Computed effects of binder substitutions at the surface of an NAD(P)-dependent oxidoreductase

The target is an NAD(P)-dependent oxidoreductase from Streptosporangiales; the sequence shown may be one domain of it.

Target sequence: MAEAGVRRIVAVSAATVTVAGDGPGTRFLVKPLLRRVLRHPRADSIAMERHLESTDLDWTVLRPPMLTNGPRTGRYRTARGENVRGGLSVSRADLADAALRVLTEDYGHHDAVGVAR

Starting binder, the first reference: QIDYSKGDYALIIFPNGGNAVLPGYEDYPYLIFVYDKNYLKRPLEIIKIKTFEEFKKELDKIIQ

Co-folded model of the target and the binder:
């Protein structure tokens, strides 16, 4: 029987944490540069993922690329276990929509999900 | 004040910086949105986080 309390967590990480799903140009050219430039935010995202993995919570991490201030369109792609191929950006509003959709559709348990336009 | 030991809650941990900053929360790189799992239309609470160490501290308080 499930206990009351905080059991479900959706946390926004970053696409820079992994190369899974990236195409060759992104994996071998763009991503190494991004990881060097964004080394501190990437380190924070990795630390957060490791912390959640050490708990017994029902966590999902979302890994978006660059966030933008665009509108909520409801039109974005997801990829379980990997980055969205060719995904360069996603609006903050659509990422929030994606996080709520993980909760309502109840998926991504103990998994990372790429999210991009 | 929410008693996290009573009820069914979900958290969304959302970055708040760079190209995507929530107005009024500009000084907080991370936000923890607390939802009643049975009512996801708006959060019960938004916890403002300045550092990763604060994030761990606040999260650990919530999940105890």
């Amino acid at each position: 029987m499930a206990e009351a309390g905080v059991r479900r967590i959706v946390a926004v990480s970053a696409a820079t944490v992994t190369v899974a799903g990236d195409g060759p140009g992104t994996r071998f050219l763009v991503k190494p540069l991004l990881r060097r430039v964004l080394r501190h935010p990437r380190a924070d995202s990795i630390a957060m993922e490791r912390h959640l993995e050490s708990t017994d919570l029902d966590w999902t991490v979302l890994r978006p690329p660059m966030l933008t201030n665009g509108p909520r369109t409801g039109r974005y792609r997801t990829a379980r276990g990997e980055n969205v191929r060719g995904g360069l950006s996603v609006s903050r509003a659509d990422l929030a929509d994606a996080a709520l959709r993980v909760l309502t559709e109840d998926y991504g348990h103990h998994d990372a999900v790429g999210v991009a336009r | 004040q929410i008693d996290y030991s009573k009820g069914d809650y979900a958290l969304i941990i959302f970055p708040n910086g760079g190209n995507a900053v929530l107005p009024g929360y500009e000084d907080y790189p991370y936000l923890i949105f607390v939802y009643d799992k049975n009512y996801l239309k708006r959060p019960l609470e938004i916890i403002k986080i300045k550092t990763f160490e604060e994030f761990k501290k606040e999260l650990d308080k919530i999940i105890q």

All structures and outcomes described here are computed, and no binding has been measured in an assay.

The first variant carries two substitutions, L11Q and F52H. It is a poorer predicted binder than the reference, which stays unchanged. Binder L11, on the first strand, lies against target V6 and I9 while its backbone pairs with R8 and V10. Q11 keeps the pairing but loses both side-chain contacts. On the binder's helix, F52 rests on target A47 and M48, whereas H52 only grazes D44. Both changes put a more polar group beside nonpolar neighbours, a plausible reason for the loss, but the two effects cannot be separated.

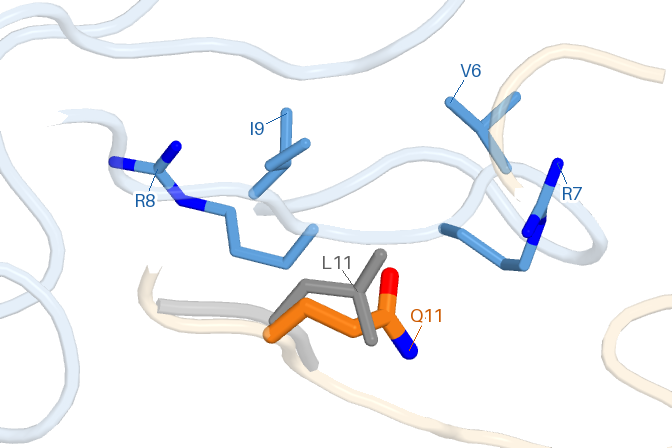
Close-up of L11Q near target V6, R7, R8 and I9, with the old side chain in gray, the new one in orange and the target's residues in blue. Throughout, dashed lines are the polar contacts of just the one model drawn; some don't hold up in repeat predictions, and the text doesn't count them.

The next variant combines F14L and Y35W. Its predicted binding is weaker, and neither substitution is carried forward. F14, on the binder's first strand, covers target V12, R92, L95 and A96; L14 retains only V12. On the second strand, W35 still touches L100, as Y35 does. The smaller, non-aromatic side chain at position 14 probably covers less of the target's helix, though W35 may also contribute to the loss.

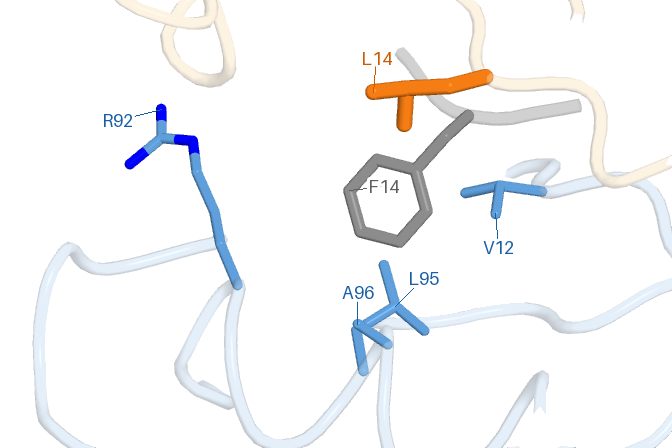
Close-up of F14L with target V12, R92, L95 and A96.

L22Q is a single substitution in a binder loop. The variant is a poorer predicted binder, so L22 remains. In the reference, L22 makes only marginal contact with target R92, and Q22 makes no lasting contact at all. Glutamine is more polar than leucine, but so slight a change in contact does not fully explain the result.

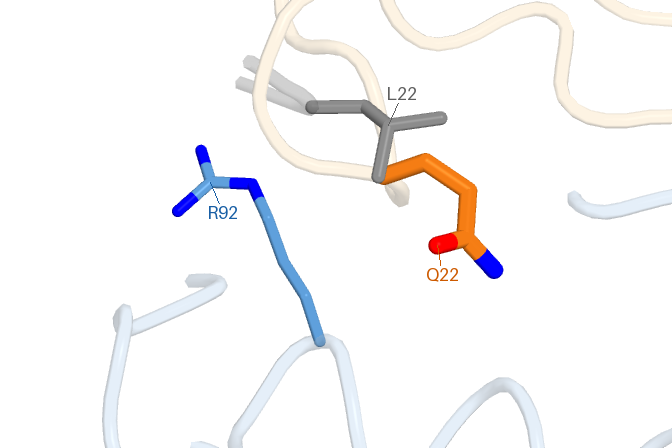
Close-up of L22Q beside target R92.

L59A shortens a side chain on the binder's helix. Predicted binding is weaker than the reference's, which is kept. L59 brushes target I9, H51 and L52, and A59 reaches none of them. Nearby, F52 and F55 both lose M48, and K56 loses H51. Elsewhere there are gains: Y9 pairs through its backbone with R7, L22 settles on R92 and L40 reaches T104. The likely cost is the nonpolar bulk that alanine cannot supply.

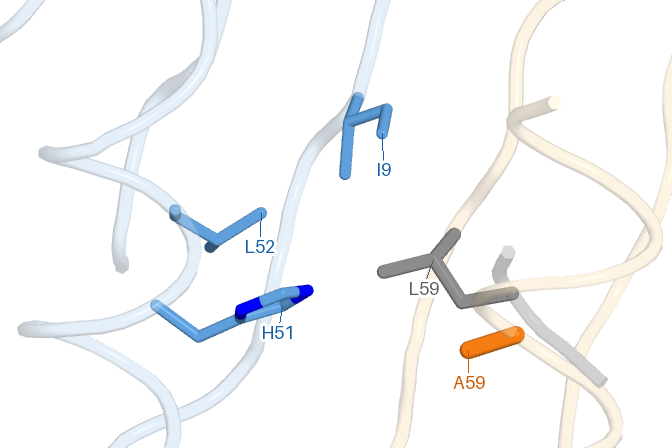
Close-up of L59A with target I9, H51 and L52.

L11H returns to the first strand, this time alone. It is a poorer predicted binder, and the reference again keeps L11. H11 preserves the backbone hydrogen bonds with target R8 and V10 and still touches I9, but it no longer meets V6. The neighbouring A10 also loses R8, while L59 gains L52. Histidine's greater polarity may suit the nonpolar pair V6 and I9 less well than leucine does.

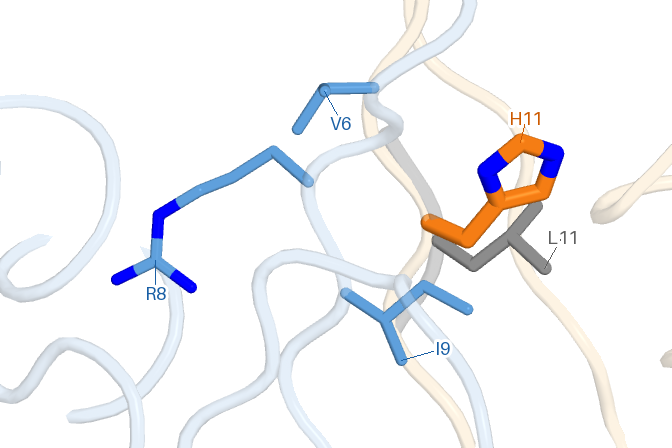
Close-up of L11H with target V6, R8 and I9.

A10V and I62M are tested together. Predicted binding is about the same, and neither substitution is adopted. V10, on the first strand, rests on target R8 and L103 just as A10 does. M62, on the helix, keeps the contact with V6 made by I62. Each change swaps one nonpolar side chain for another, which fits the unchanged result.

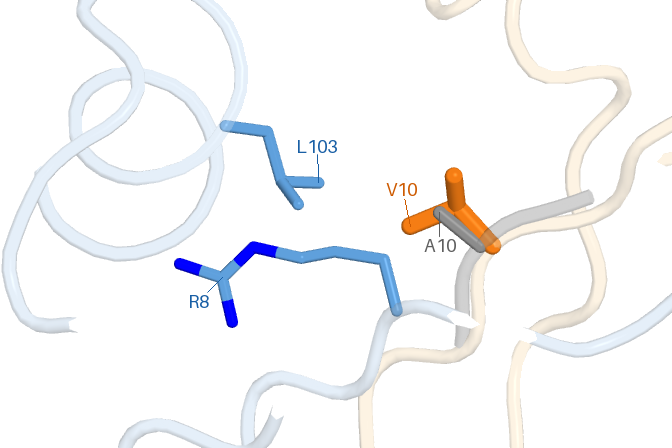
Close-up of A10V with target R8 and L103.

A20Y places an aromatic side chain in a binder loop. The variant is a better predicted binder and becomes the new reference. A20 touches target L67 and R92; Y20 gives up L67 but lies along the helix at R92, A93 and A96. The adjacent N19 gains contact with N69, including a hydrogen bond from its side chain to that residue's backbone, while F14 loses R92. The larger ring probably covers more of the target than alanine's methyl group can.

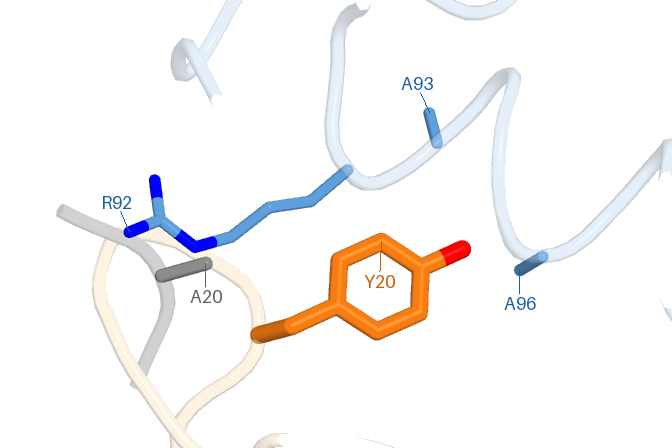
Close-up of A20Y with target R92, A93 and A96, the old binder laid onto the new pose.

P15A and Y20L are introduced together. Predicted binding is stronger than that of the Y20 reference, and both substitutions are carried forward. P15 rests on target V12, whereas A15 pairs with V12 through its backbone and sits against S45 and M48. L20 leaves the helix surface used by Y20 and settles among S13, A14, P64 and L67. Around them, N19 gains M66, the Y30 side chain hydrogen-bonds to the backbone of D44, and the hydrogen bond to R92 passes from G17's backbone to V21's. F14 loses L95 and A96. Leucine's nonpolar side chain plausibly suits its mostly nonpolar new surroundings, but the gain belongs to the pair of substitutions.

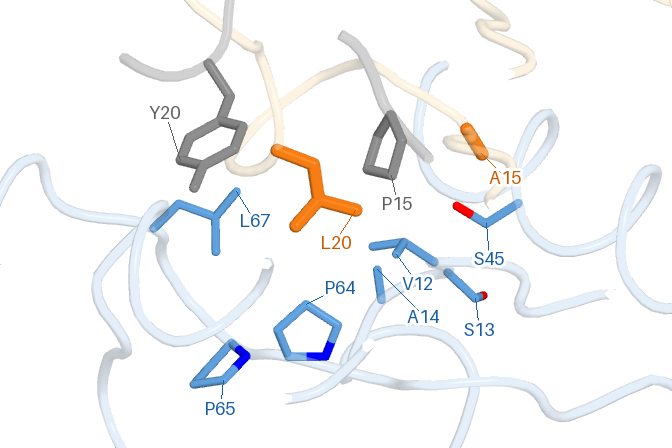
Close-up of Y20L and P15A with target V12, S13, A14, S45, P64, P65 and L67, the old binder laid onto the new pose.

P23V and Y35R change a loop and the second strand. This variant is a far poorer predicted binder, and the reference stands. P23 sits against target R92 and Y35 against L100. For the variant, the model does not settle on a trustworthy placement, so the new contacts cannot be read. Arginine brings a positive charge to a spot facing nonpolar L100, which may contribute, but P23V is not isolated from it.

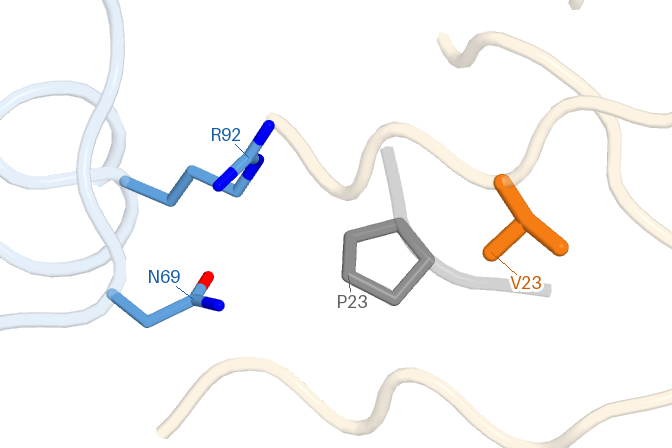
Close-up of P23V with target N69 and R92, the variant laid onto the earlier design's pose.

L20D and F55L alter the loop and the helix. Predicted binding is much weaker, and neither is kept. D20 holds on to target L67 but loses S13, A14 and P64, while L55 loses the contact F55 makes with M48. A15 also parts from S45, and N19 from M66. Two gains, a backbone pairing of Y4 with G5 and renewed contact between F14 and L95, do not offset this. A charged aspartate is a poor match for a largely nonpolar pocket, though the loss at position 55 may matter too.

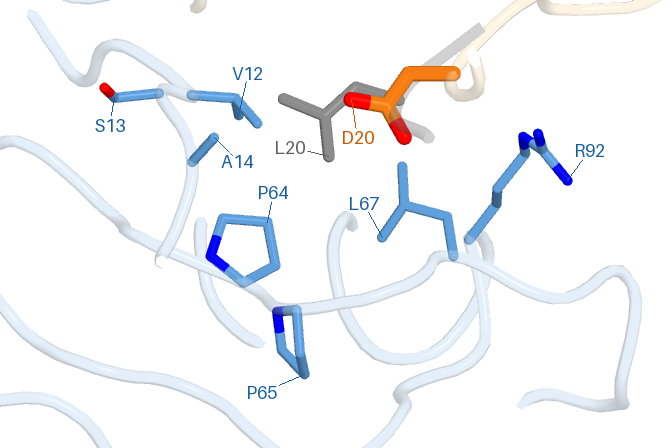
Close-up of L20D with target V12, S13, A14, P64, P65, L67 and R92.

I13V and L20F exchange nonpolar side chains for others. The variant is a poorer predicted binder, so I13 and L20 stay. V13 retains every contact of I13: target I9 and A11, plus backbone hydrogen bonds with V10 and V12. F20 trades S13 for P65 while keeping A14, P64 and L67, and N19's backbone gains a hydrogen bond to R92. The contacts do not account for the weaker prediction.

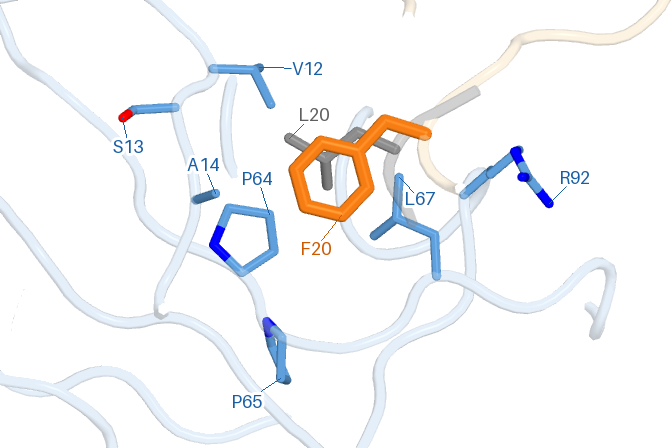
Close-up of L20F with target V12, S13, A14, P64, P65, L67 and R92.

A15V enlarges a first-strand side chain. Its predicted binding is essentially level with the reference's, and A15 is retained. V15 keeps the backbone pairing with target V12 and the contacts with S45 and M48, and adds D44. I13 also reaches L52, and F14 reaches L67. Valine's extra bulk fits here, but the added contact brings no clear predicted advantage.

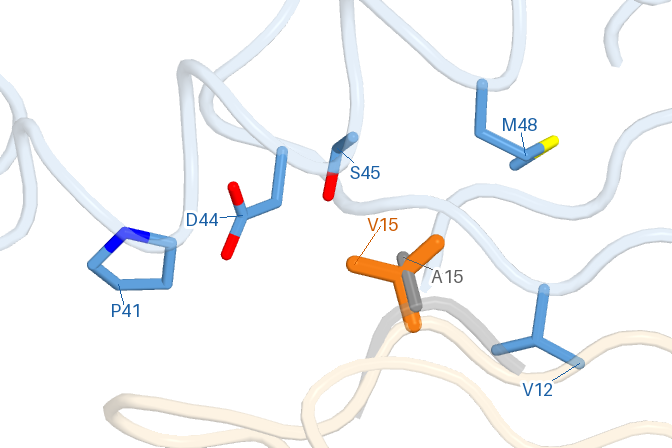
Close-up of A15V with target V12, P41, D44, S45 and M48.

L11A and V34P change the two strands. The variant is a better predicted binder and becomes the reference with both substitutions. A11 loses L11's contacts with target V6 and I9 but keeps its backbone hydrogen bonds with R8 and V10. Position 34 touches the target neither before nor after. Y4 gains a backbone pairing with G5, while L40 loses L100. These contacts do not explain the improvement, and neither substitution can be credited alone. They do show that losing V6 and I9 need not weaken the prediction, so the poorer results of Q11 and H11 may owe more to polarity.

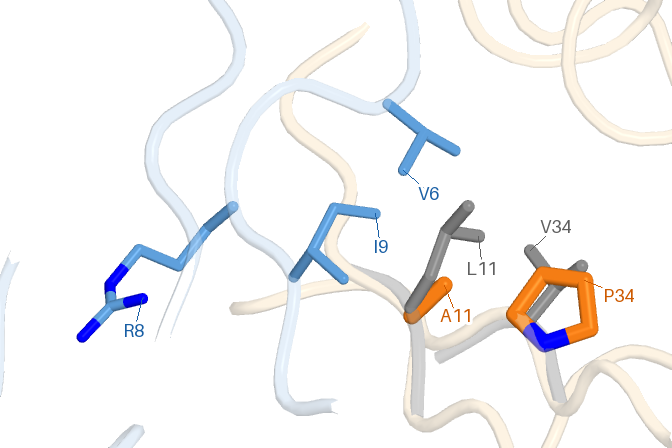
Close-up of L11A and V34P with target V6, R8 and I9.

I12K and L20M are combined next. This is a far poorer predicted binder, and the reference is unchanged. I12, on the first strand, rests on target A99 and L100, and L20 on A14 and L67. The variant has no reliably modelled placement, so its own contacts are unknown. Lysine's positive charge is ill suited to nonpolar A99 and L100, a likely factor, although M20 cannot be cleared.

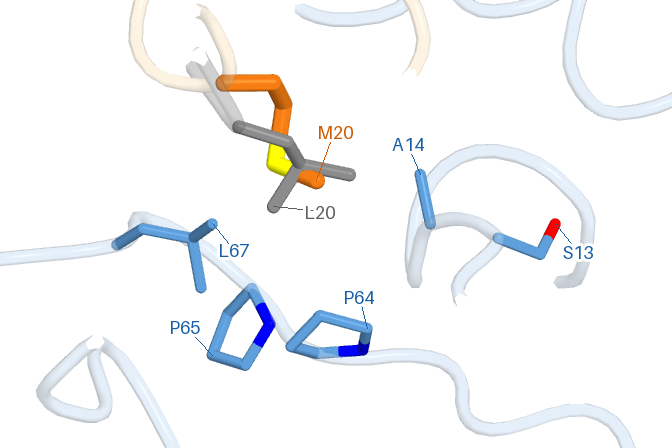
Close-up of L20M with target S13, A14, P64, P65 and L67.

F14L and Y30F each remove part of a side chain. Predicted binding is about the same, and the reference keeps F14 and Y30. L14 stays on target V12 but loses L95. F30, on the second strand, still lies against D44 but lacks the hydroxyl group, and with it Y30's hydrogen bond to the D44 backbone. Together these losses carry no clear predicted cost. F14L fares worse earlier, but there it accompanies Y35W on a different reference.

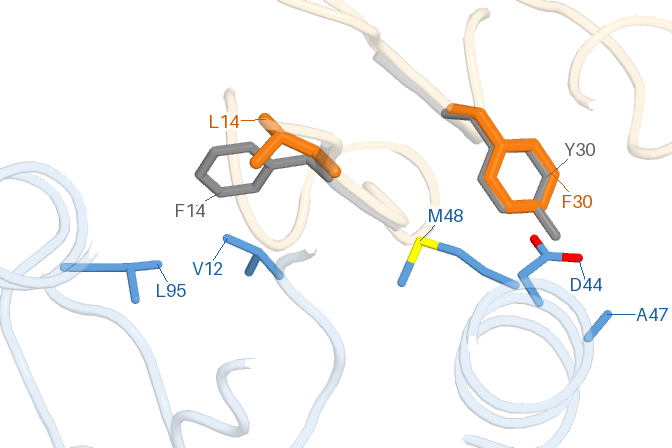
Close-up of Y30F and F14L with target V12, D44, A47, M48 and L95.

I63L is a single substitution near the end of the binder's helix. It is a poorer predicted binder, and I63 remains. L63 touches the same target residues as I63, V6 and L57, but the neighbouring I62 loses its backbone pairing with V6. Leucine and isoleucine match in size and polarity, so the difference in branching may be what matters.

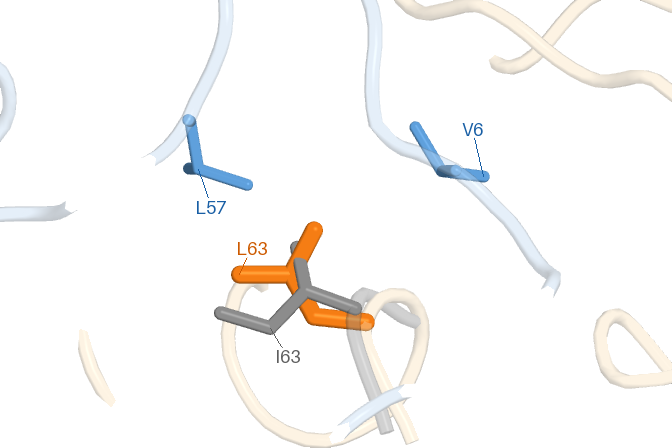
Close-up of I63L with target V6 and L57.

P29N and F55H alter a loop and the helix. Predicted binding is much weaker, and neither substitution is kept. P29 barely meets target D44, whereas F55 sits against M48. The variant's modelled placement is too uncertain for its contacts to be read. Histidine is more polar than phenylalanine and probably suits M48 less well, but the contribution of N29 is unresolved.

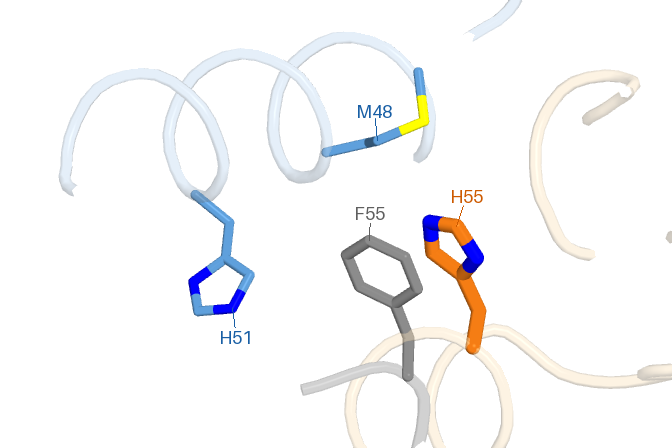
Close-up of F55H with target M48 and H51.

I13M and I62V modify the first strand and the helix. The variant is a poorer predicted binder, leaving the reference in place. M13 keeps I13's contacts with target I9, A11 and M48, along with its backbone pairing, and adds L52. V62 retains both the contact and the backbone pairing with V6. Y9, however, loses its backbone pairing with R7. That loss may contribute, but the extra reach of methionine clearly does not bring a better prediction.

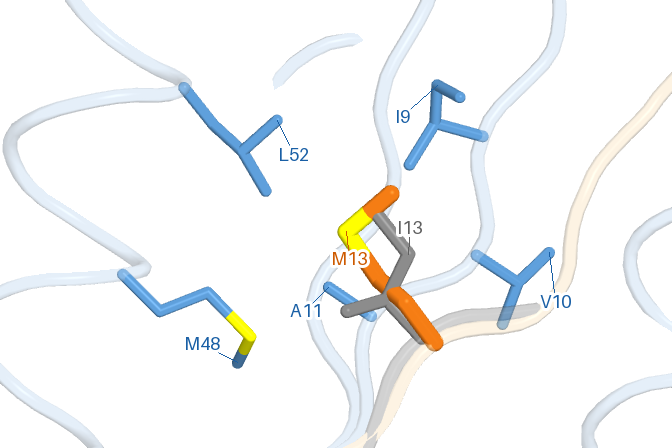
Close-up of I13M with target I9, V10, A11, M48 and L52.

G7Y and V21Q affect two binder loops. This is a far poorer predicted binder, and neither change is adopted. G7 only skims target E3, A4 and G5, and Y7 makes no lasting contact. Q21 keeps the backbone hydrogen bond to R92 made by V21. Y4 loses both its pairing with G5 and its contact with V6, while Y9 exchanges G5 for R7. L59 gains L57, and I62's backbone gains a hydrogen bond to R7. A bulky side chain in place of glycine may disturb the nearby Y4, but V21Q could also play a part.

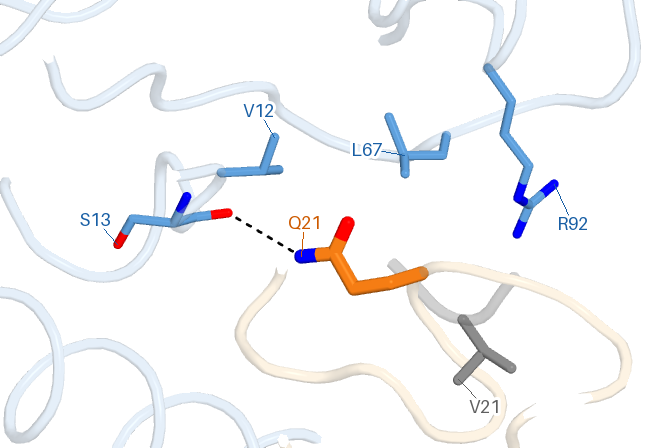
Close-up of V21Q with target V12, S13, L67 and R92.

The best design overall is the reference established by L11A and V34P, which also carries P15A and L20. It is a far better predicted binder than the starting design, and its modelled interface is confident.

Final binder: QIDYSKGDYAAIIFANGGNLVLPGYEDYPYLIFPYDKNYLKRPLEIIKIKTFEEFKKELDKIIQ

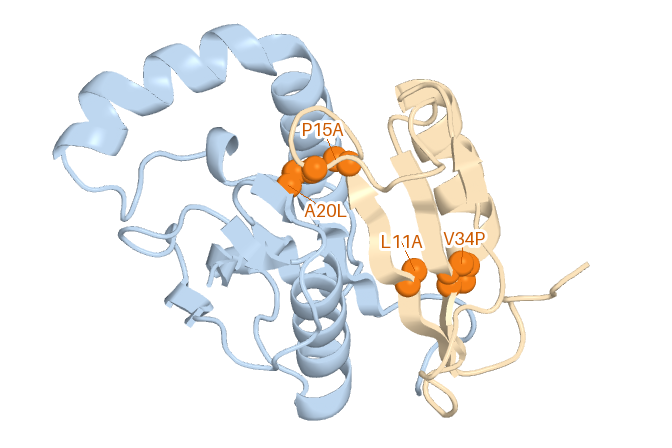
The whole final complex, with the target in pale blue, the binder in pale orange and the side chains that differ from the start as orange spheres.

For this target, the predictions favor a binder whose first strand pairs along target residues R8 to V12 and whose side chains there are mostly nonpolar. I12 faces A99 and L100, and I13 faces I9, A11 and M48; lysine at 12 and either valine or methionine at 13 appear only in weaker variants, always with a second substitution. Position 11 accepts a small alanine alongside V34P, while glutamine and histidine there accompany losses. Position 15 tolerates alanine or valine, and position 10 appears to tolerate the same two.

In the loop, position 20 favors a nonpolar side chain of leucine's size beside A14 and L67. Tyrosine improves on alanine, but the leucine that follows it arrives with P15A. Aspartate, phenylalanine and methionine all occur in weaker variants, each with a partner. L22, near R92, is better left as leucine than changed to glutamine.

On the helix, the predictions favor keeping L59 and I63, whose single substitutions both weaken binding. An aromatic, nonpolar F55 against M48 also looks valuable, though neither replacement is tested alone. F14 and Y30 seem more forgiving, since trimming both together changes little. What to avoid, above all, is charge or added polarity where the binder meets nonpolar target surface. Extra contacts alone are a poor guide: several variants gain them without any predicted benefit.